The target was a UPF0033 domain-containing protein from Sulfolobaceae, and the sequence used may represent one domain of it. Its site spanned a helix, neighbouring strands and several loop segments, including the C-terminal tail.

Target sequence: MKIVVDLIGLCCSVPQMIVYSKLKKMKDTDLLEIIVEKNSSQDRDVINVIQHFNVYVETEFLDDKVIYRVRKMT

Starting antibody Fv: VH: QVQLVESGGGVVQPGRSLRLSCAASGFTFSSYRMHWVRQTTGKGLEWVAIISFKGSRKYYADSVKGRLTISRDNSKNTLYLQMNSLRVEDTALYYCARDDPNAPGSTTPFDIWGQGTMVTVSS VL: DIQMTQSPSTLSASVGDRVTITCRASQSITNLLAWYQQKPGKAPNLLIYKASNLQSGVPSRFSGSGSGTEFTLTISSLQPDDFATYYCQQHLGLATFGQGTRVEIK

In silico complex, binder last:
């Protein structure tokens, strides 16, 4: 199932807590699409969370945002 | 000692197939994601494919999708690359590589490499 | 795609010199950058991961720094064993490598 997580405009610890929760609940066939503000602390914090999970990540860079497309590697 | 040894390279004509093998020893093979990486003098190092611990998940560089297939046999500690519809631009030295399961992002650093097996695709 | 650009392409140096190699990413990769050393006829050897973490067994004269888009590998005092080609690799997404920097004897 495709799950879209739009984090644009969220601040502080909220983005990483949402991403952690989504990754923890992620099923083997899910595609998790994470949208962040480009070149932001949100971007850095989300990447740090993703790295704790056994996943495959593709990136799409837009003018003002980045889309991380995350799939399980189990 | 930890070791990866590639084999199966050779000289083939465009459109033909090859199967590369990578024999692993000295570590628990089934606990590691594995990769193929290739190298040419013109393009340098290029990541090719990744396979999950159990072999159920596989992802490829766009340049090889639909033509190359990564697989593994954990009972034989062996990684494979099936190469179909070979093109001249697939000419390269092909390495198998191990990543670190404790840093599981999309791709991790490759801490162990084999010596490589040469694939030459020419008319 | 995250493109990695190294400079210089070739560097001439003497034993004992301080050597600095630069790697730039086309997009921010945070600190997810690795450095490799490769000698002729050999596979690449991992030196540094996550920009500044020295791989086990790598001499302390090697160090790495940087974050975001700009990264450096430094060899504080070049040794004869250090004449080789060096590659950076981002490990945020689909692995991409710099084109390499060849370190030669002056």
């Amino acid at each position: 199932m495709k799950i879209v997580v739009d984090l644009i405009g969220l601040c502080c610890s909220v983005p990483q807590m949402i991403v952690y929760s989504k990754l923890k609940k992620m099923k083997d066939t899910d595609l998790l699409e994470i949208i962040v503000e480009k070149n932001s602390s949100q971007d850095r914090d989300v990447i740090n969370v993703i790295q704790h999970f056994n996943v495959y990540v593709e990136t799409e860079f837009l003018d003002d945002k980045v889309i991380y497309r995350v799939r399980k590697m189990t | 000692q930890v070791q990866l040894v590639e084999s199966g390279g050779g000289v083939v004509q465009p459109g033909r197939s090859l199967r590369l093998s990578c024999a692993a020893s000295g570590f628990t093979f089934s606990s590691y994601r594995m990769h193929w990486v290739r190298q040419t003098t013109g393009k340098g190092l290029e990541w090719v494919a990744i396979i999950s611990f159990k072999g159920s998940r596989k992802y490829y560089a766009d340049s090889v999708k639909g033509r190359l297939t990564i697989s593994r046999d954990n009972s034989k500690n062996t990684l494979y690359l099936q190469m179909n519809s070979l093109r001249v631009e697939d000419t390269a030295l092909y390495y198998c590589a191990r990543d670190d399961p404790n840093a599981p992002g999309s791709t991790t650093p490759f801490d162990i490499w084999g010596q490589g097996t040469m694939v030459t695709v020419s008319s | 795609d995250i493109q990695m650009t190294q400079s210089p392409s070739t560097l001439s140096a003497s034993v004992g010199d301080r050597v600095t190699i630069t790697c730039r990413a086309s997009q921010s990769i945070t600190n997810l950058l690795a450095w490799y050393q490769q000698k002729p006829g050999k596979a690449p050897n991992l030196l540094i991961y996550k920009a500044s973490n020295l791989q086990s067994g790598v001499p302390s004269r090697f160090s790495g720094s940087g974050s975001g888009t700009e990264f450096t590998l430094t060899i504080s005092s070049l040794q004869p064993d250090d004449f080789a080609t060096y590659y950076c690799q981002q490990h945020l997404g689909l692995a991409t490598f710099g084109q390499g920097t060849r370190v030669e004897i002056k």

Binder residues carry HC (heavy chain) or LC (light chain), and unprefixed residues belong to the target. Numbering is sequential along each chain and follows no antibody scheme. All structures and binding effects described here were predicted by computation, and none was measured in a laboratory.

Trial 1 applied HC F53->Y / LC T30->S to the starting design. The phenylalanine, in CDR-H2, had grazed N54 and M73, while the CDR-L1 threonine had rested against R44 and I47. The pair outperformed the start in silico and became the current lead. HC Y53 settled against N54, and LC S30 kept only I47. A more polar ring may have suited the asparagine, but the two substitutions were not separated here.

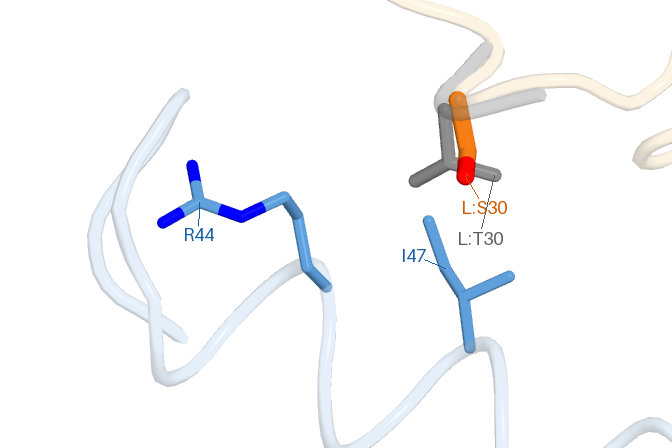
LC T30->S beside R44 and I47, with the old side chain gray, the new one orange and target residues blue. Only one of the repeated predictions is pictured each time, with dashes for its possible hydrogen bonds; the text goes by what most predictions agree on, which may be fewer bonds.

Trial 2 made HC R57->K / LC S30->T / LC L32->Y. The CDR-H2 arginine had hydrogen-bonded to the D28 backbone and leaned on M73, and the two CDR-L1 residues had touched I47 and Q51, respectively. This set was predicted to be damaging and was dropped. HC K57 preserved the arginine's contacts, LC T30 met R44, and LC Y32 added a hydrogen bond to N48. However, LC L92 lost T59 and Y68, suggesting that a bulkier CDR-L1 unsettled the neighbouring loop.

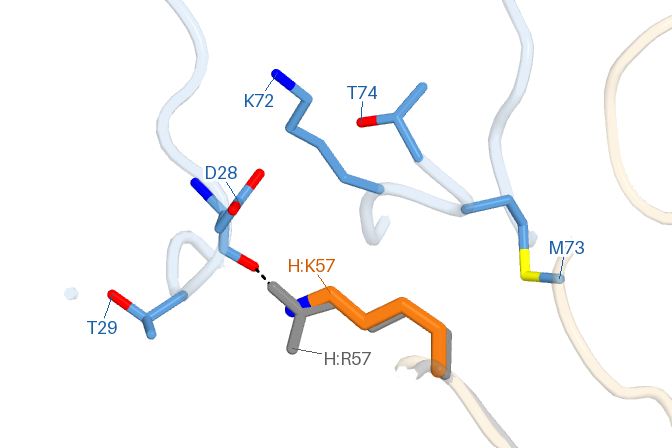
HC R57->K with D28, T29 and the tail from K72 to T74.

Trial 3 combined HC P104->I / LC Q27->N / LC L92->E. The CDR-H3 proline had only brushed Q51. The CDR-L1 glutamine had hydrogen-bonded to K38 and lain against F61, and the CDR-L3 leucine had nestled among I47, T59 and Y68. The variant greatly underperformed in silico and could not be placed reliably on the target. A carboxylate in that largely nonpolar patch was a plausible cause, as was shortening the glutamine.

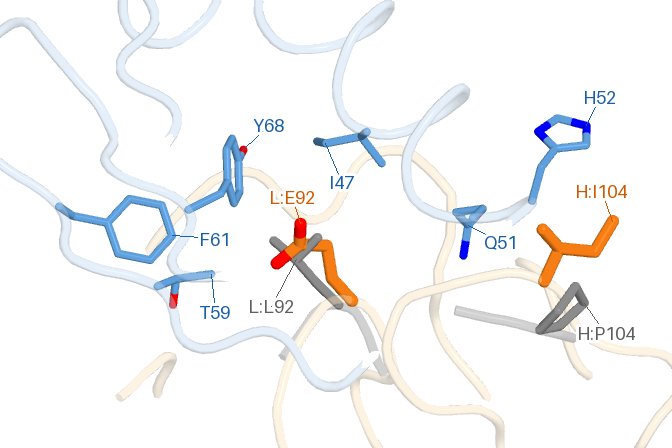
LC L92->E / HC P104->I laid onto the earlier design's pose, near I47, Q51, T59 and Y68.

In trial 4, LC Q27->W / LC L32->Q replaced the partner of K38 and F61 along with the leucine against Q51. The prediction was one of severe damage, and no dependable complex emerged. Tryptophan lacks glutamine's side-chain oxygen for accepting a hydrogen bond from lysine, which may have contributed.

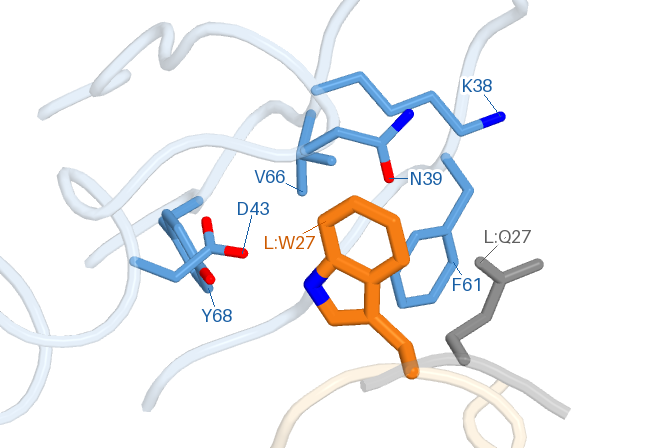
LC Q27->W among K38, N39, D43, F61, V66 and Y68.

Trial 5 introduced HC S52->H / HC P104->Y / LC Q27->L. The CDR-H2 serine had sat against M73, the proline near Q51 and the glutamine against K38 and F61. This variant underperformed the current lead by a wide margin in silico, and its binding mode was unresolved. Crowding beside M73 or loss of the bond to K38 could have been responsible.

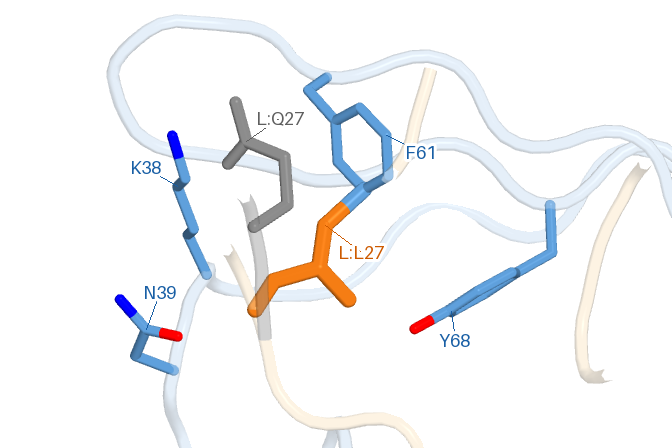
LC Q27->L with K38, N39, F61 and Y68.

Trial 6 tested HC R57->S / HC Y59->M / HC S106->R. The arginine had engaged D28 and M73. The CDR-H2 tyrosine had covered Y56, R71 and M73 while bonding to the K72 backbone, and the CDR-H3 serine had touched Y56 and V57. Together the substitutions were predicted to be damaging. HC S57 kept only M73, HC M59 lay across Y56, E58, R71 and M73, and HC R106 made just glancing contacts. New interactions elsewhere, including a bond from HC Y53 to N54, apparently did not offset the lost hydrogen bonds to the target backbone.

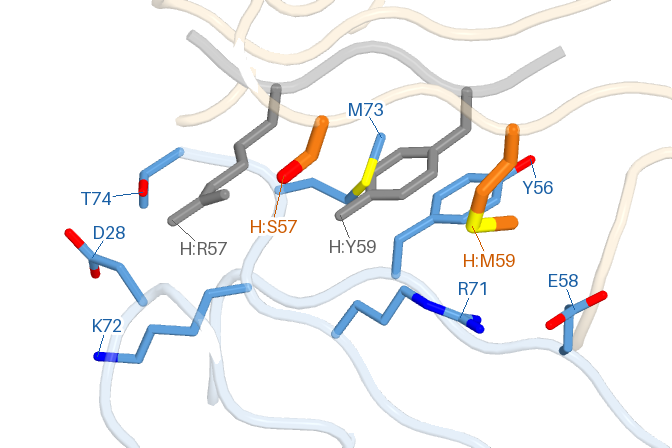
HC Y59->M / HC R57->S near D28, Y56, E58, R71, K72 and M73.

Trial 7 made the single substitution HC P104->G, at a residue that scarcely reached Q51. It was predicted to be tolerated, without gain, so the current lead kept its proline. The glycine remained just as peripheral, and HC T107 picked up V57. The proline ring therefore seemed to contribute little.

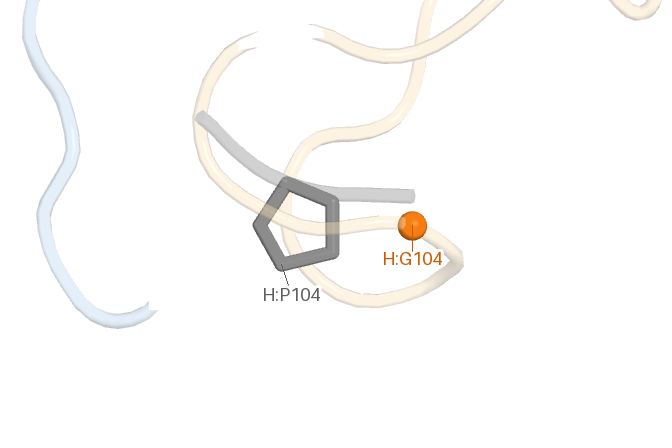
HC P104->G, with the old binder laid onto the new pose and no target residue close enough to draw.

Trial 8 changed only LC Q27->M, again at the contact with K38 and F61. The substitution was predicted to be highly damaging. Methionine still lay against F61, but the hydrogen bond to K38 disappeared and LC L92 came away from T59 and Y68. Because the two side chains are similar in size, the amide was probably what mattered, perhaps by holding the light chain in position. That reading also fitted the earlier asparagine, tryptophan and leucine variants.

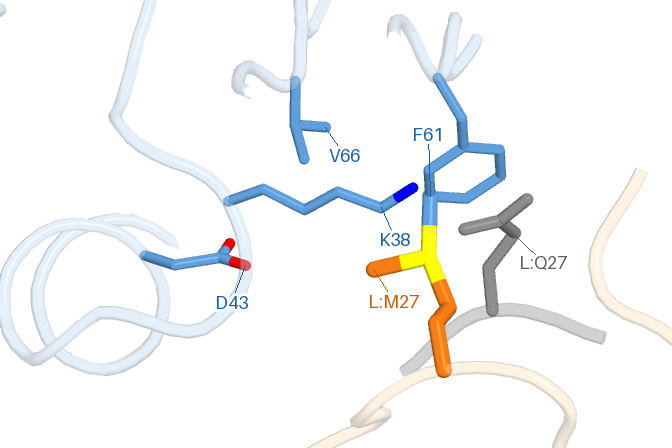
LC Q27->M beside K38, D43, F61 and V66.

Trial 9 brought together HC I50->L / HC I51->A / LC L92->S. In CDR-H2, the first isoleucine had pressed on Y56 and M73, and the second had hardly met M73. The leucine had occupied the patch of I47, T59 and Y68. In silico, the result underperformed badly and gave no trustworthy docking geometry. Removing nonpolar bulk from both chains was a likely cause, though no single substitution could be blamed.

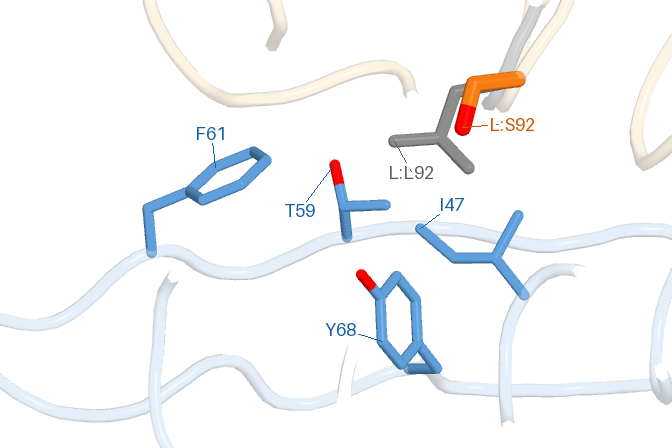
LC L92->S laid onto the earlier design's pose, with I47, T59, F61 and Y68.

Trial 10 made LC L94->R in CDR-L3, where leucine had only skimmed Y56 and V57. This was predicted to be advantageous and was carried into the current lead. The arginine hydrogen-bonded to Y56 and lay along E58, forming a salt bridge with it. Its length and positive charge probably let it use an acidic partner that leucine could not.

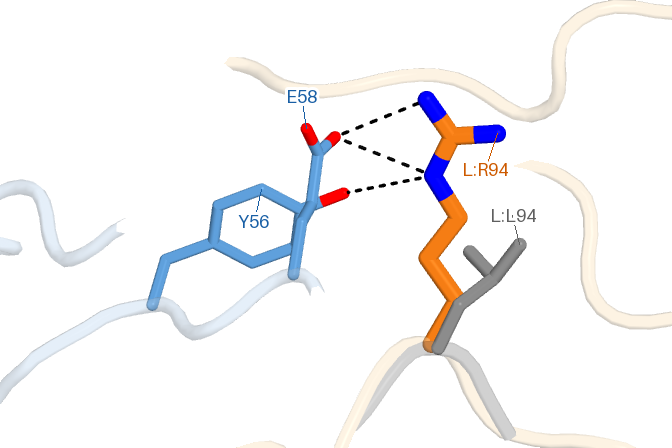
LC L94->R with Y56 and E58.

Trial 11 was the reversion HC Y53->F, which removed the hydroxyl from the ring resting on N54. It performed on a par with the current lead in silico, and tyrosine stayed. Contact with N54 became marginal, while LC S30 and LC L32 lost I47 and Q51. The hydroxyl thus appeared dispensable, hinting that LC T30->S had mattered more in trial 1, although the background had since changed.

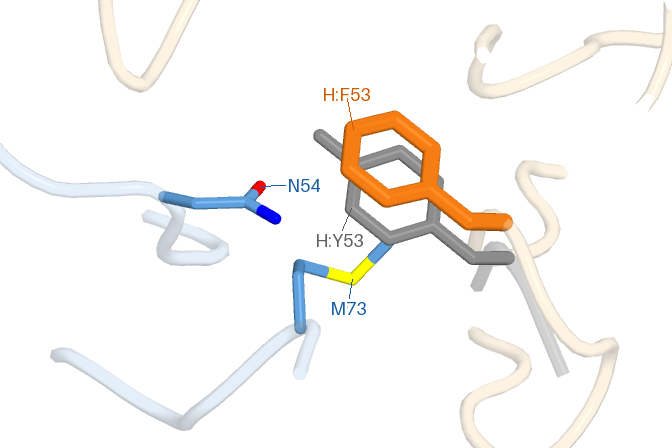
HC Y53->F beside N54 and M73.

Trial 12 paired HC S52->Y / LC R94->N, altering the serine against M73 and the arginine that engaged Y56 and E58. The pair was predicted to be severely damaging, and the complex could not be modelled with confidence. Asparagine cannot form the salt bridge, and tyrosine may have been too large for the space beside the tail.

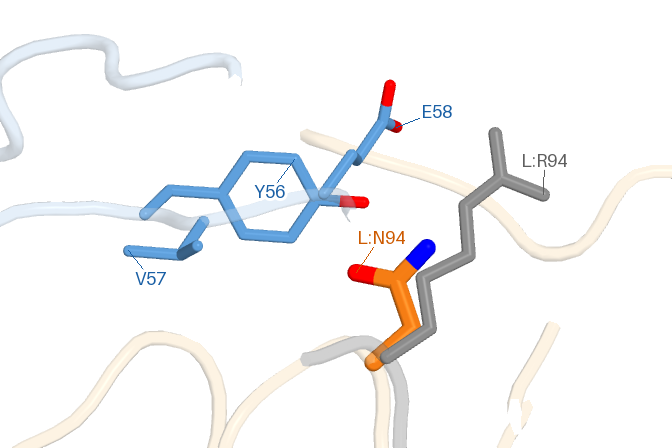
LC R94->N laid onto the earlier design's pose, near Y56, V57 and E58.

Trial 13 applied HC I50->F / HC P104->S / HC G105->L. The isoleucine had contacted Y56 and M73, the proline had skirted Q51 through F53, and the glycine had shared a backbone hydrogen bond with F53. The variant underperformed sharply in silico. HC F50 kept the same partners, HC S104 met Q51, and HC L105 lay on F53 with its backbone bond shifted to Q51. HC S52 and HC Y59 both lost M73, and LC R94 no longer lay along E58, so the larger ring at HC position 50 may have displaced its neighbours.

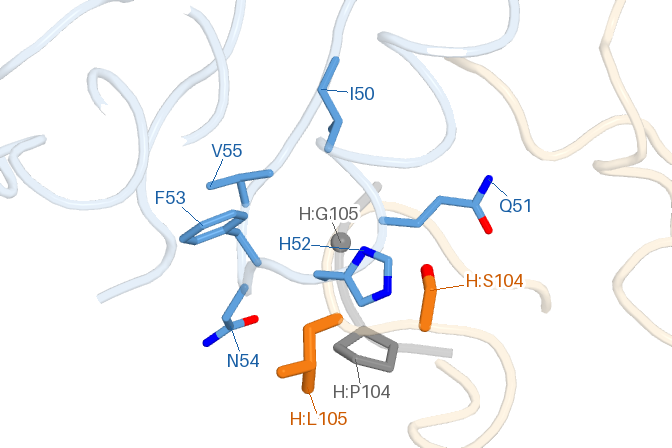
HC G105->L / HC P104->S along the target stretch from I50 to V55.

Trial 14 made HC R33->W / HC S52->G / HC Y59->I. The CDR-H1 arginine had hydrogen-bonded to N54 and the V55 backbone. All three residues had touched M73, and the tyrosine had also met Y56 and R71. The combination outperformed the current lead in silico and replaced it. HC W33 spread over N54, V55, Y56 and M73 and bonded to the M73 backbone, while HC I59 contacted Y56, E58 and M73. HC G52 made little contact itself, but HC Y53 gained a backbone-to-backbone bond with M73 as it left N54, and HC K54 reached T74. Glycine may have made room for the indole and the tail, though the gain could be assigned only to the set.

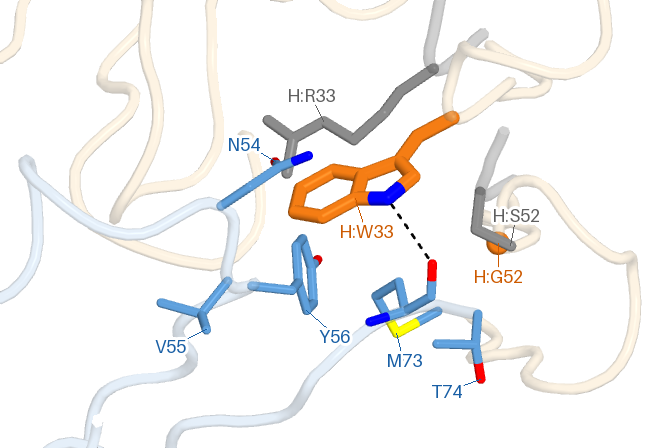
HC R33->W / HC S52->G with N54, V55, Y56, M73 and T74.

Trial 15 tested HC G52->Q / HC K58->R in CDR-H2. Both old residues had lightly brushed M73, and the glycine also T74. The change was predicted to be strongly damaging. Neither new side chain held a stable contact, HC W33 lost N54 and V55, and HC I50 lost M73, although LC N31 gained a bond to Q51. As with histidine and tyrosine earlier, bulk at HC position 52 probably disrupted the surrounding fit.

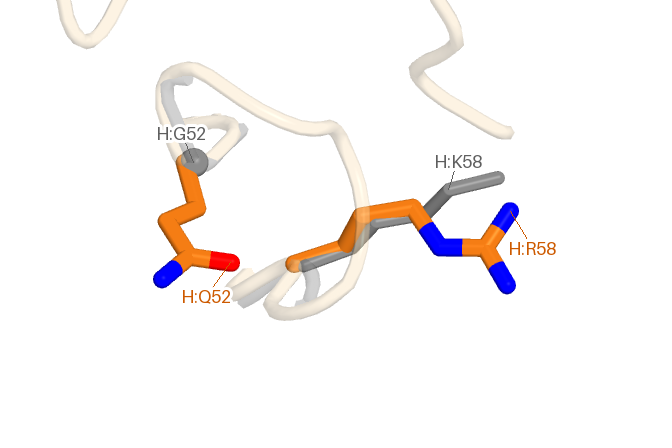
HC G52->Q / HC K58->R, with the old binder laid onto the new pose and no target residue near enough to show.

Trial 16 made HC G105->F, where glycine had sat at the fringe of Q51 and F53. Phenylalanine was predicted to be tolerated but brought no advantage, and it was not kept. It only grazed Q51, while HC R57 gained contact with T29. The position apparently had room for bulk, which pointed toward the other substitutions as the trouble in trial 13.

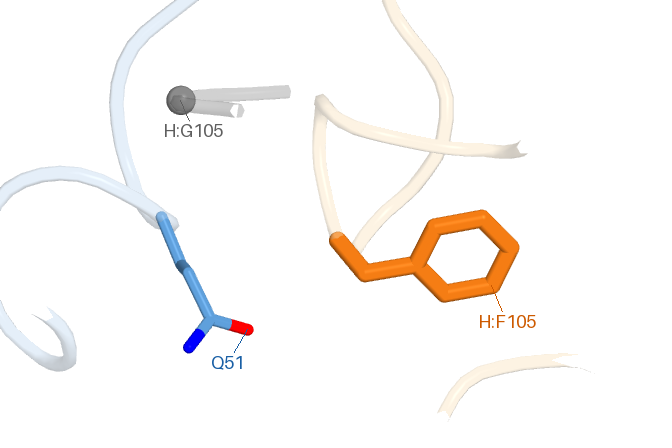
HC G105->F near Q51, with the old binder laid onto the new pose.

The best design overall came from trial 14 and carried HC R33->W / HC S52->G / HC F53->Y / HC Y59->I / LC T30->S / LC L94->R. It far outperformed the start in silico, with a confidently modelled interface.

Final sequence: VH: QVQLVESGGGVVQPGRSLRLSCAASGFTFSSYWMHWVRQTTGKGLEWVAIIGYKGSRKIYADSVKGRLTISRDNSKNTLYLQMNSLRVEDTALYYCARDDPNAPGSTTPFDIWGQGTMVTVSS VL: DIQMTQSPSTLSASVGDRVTITCRASQSISNLLAWYQQKPGKAPNLLIYKASNLQSGVPSRFSGSGSGTEFTLTISSLQPDDFATYYCQQHLGRATFGQGTRVEIK

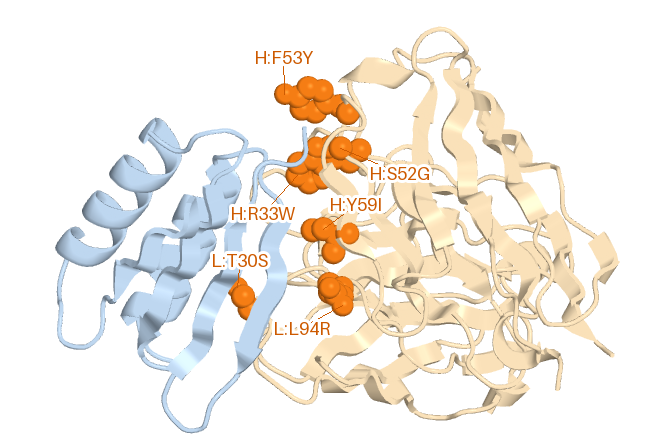
The whole final complex, with the target pale blue, the binder pale orange and side chains that differ from the start as orange spheres.

The predictions favored a binder that surrounded Y56 and M73 with nonpolar side chains, here HC W33, HC I50 and HC I59, together with glycine at HC position 52. Hydrogen bonds secured the tail, from HC Y53 to M73 and from HC S56 to T74, while the long side chain of HC R57 reached the backbone around D28. On the light chain, they favored the amide of LC Q27 at K38, the hydrophobic LC L92 among I47, T59 and Y68, the positive LC R94 opposite E58, and possibly the small LC S30 beside I47.

The predictions argued most clearly against replacing LC Q27. Combined substitutions also warned against bulk at HC position 52, polar residues at LC position 92, and replacing HC I50, HC R57 or LC R94. HC positions 104 and 105 and the HC Y53 hydroxyl looked more permissive, but changing them singly offered no predicted gain.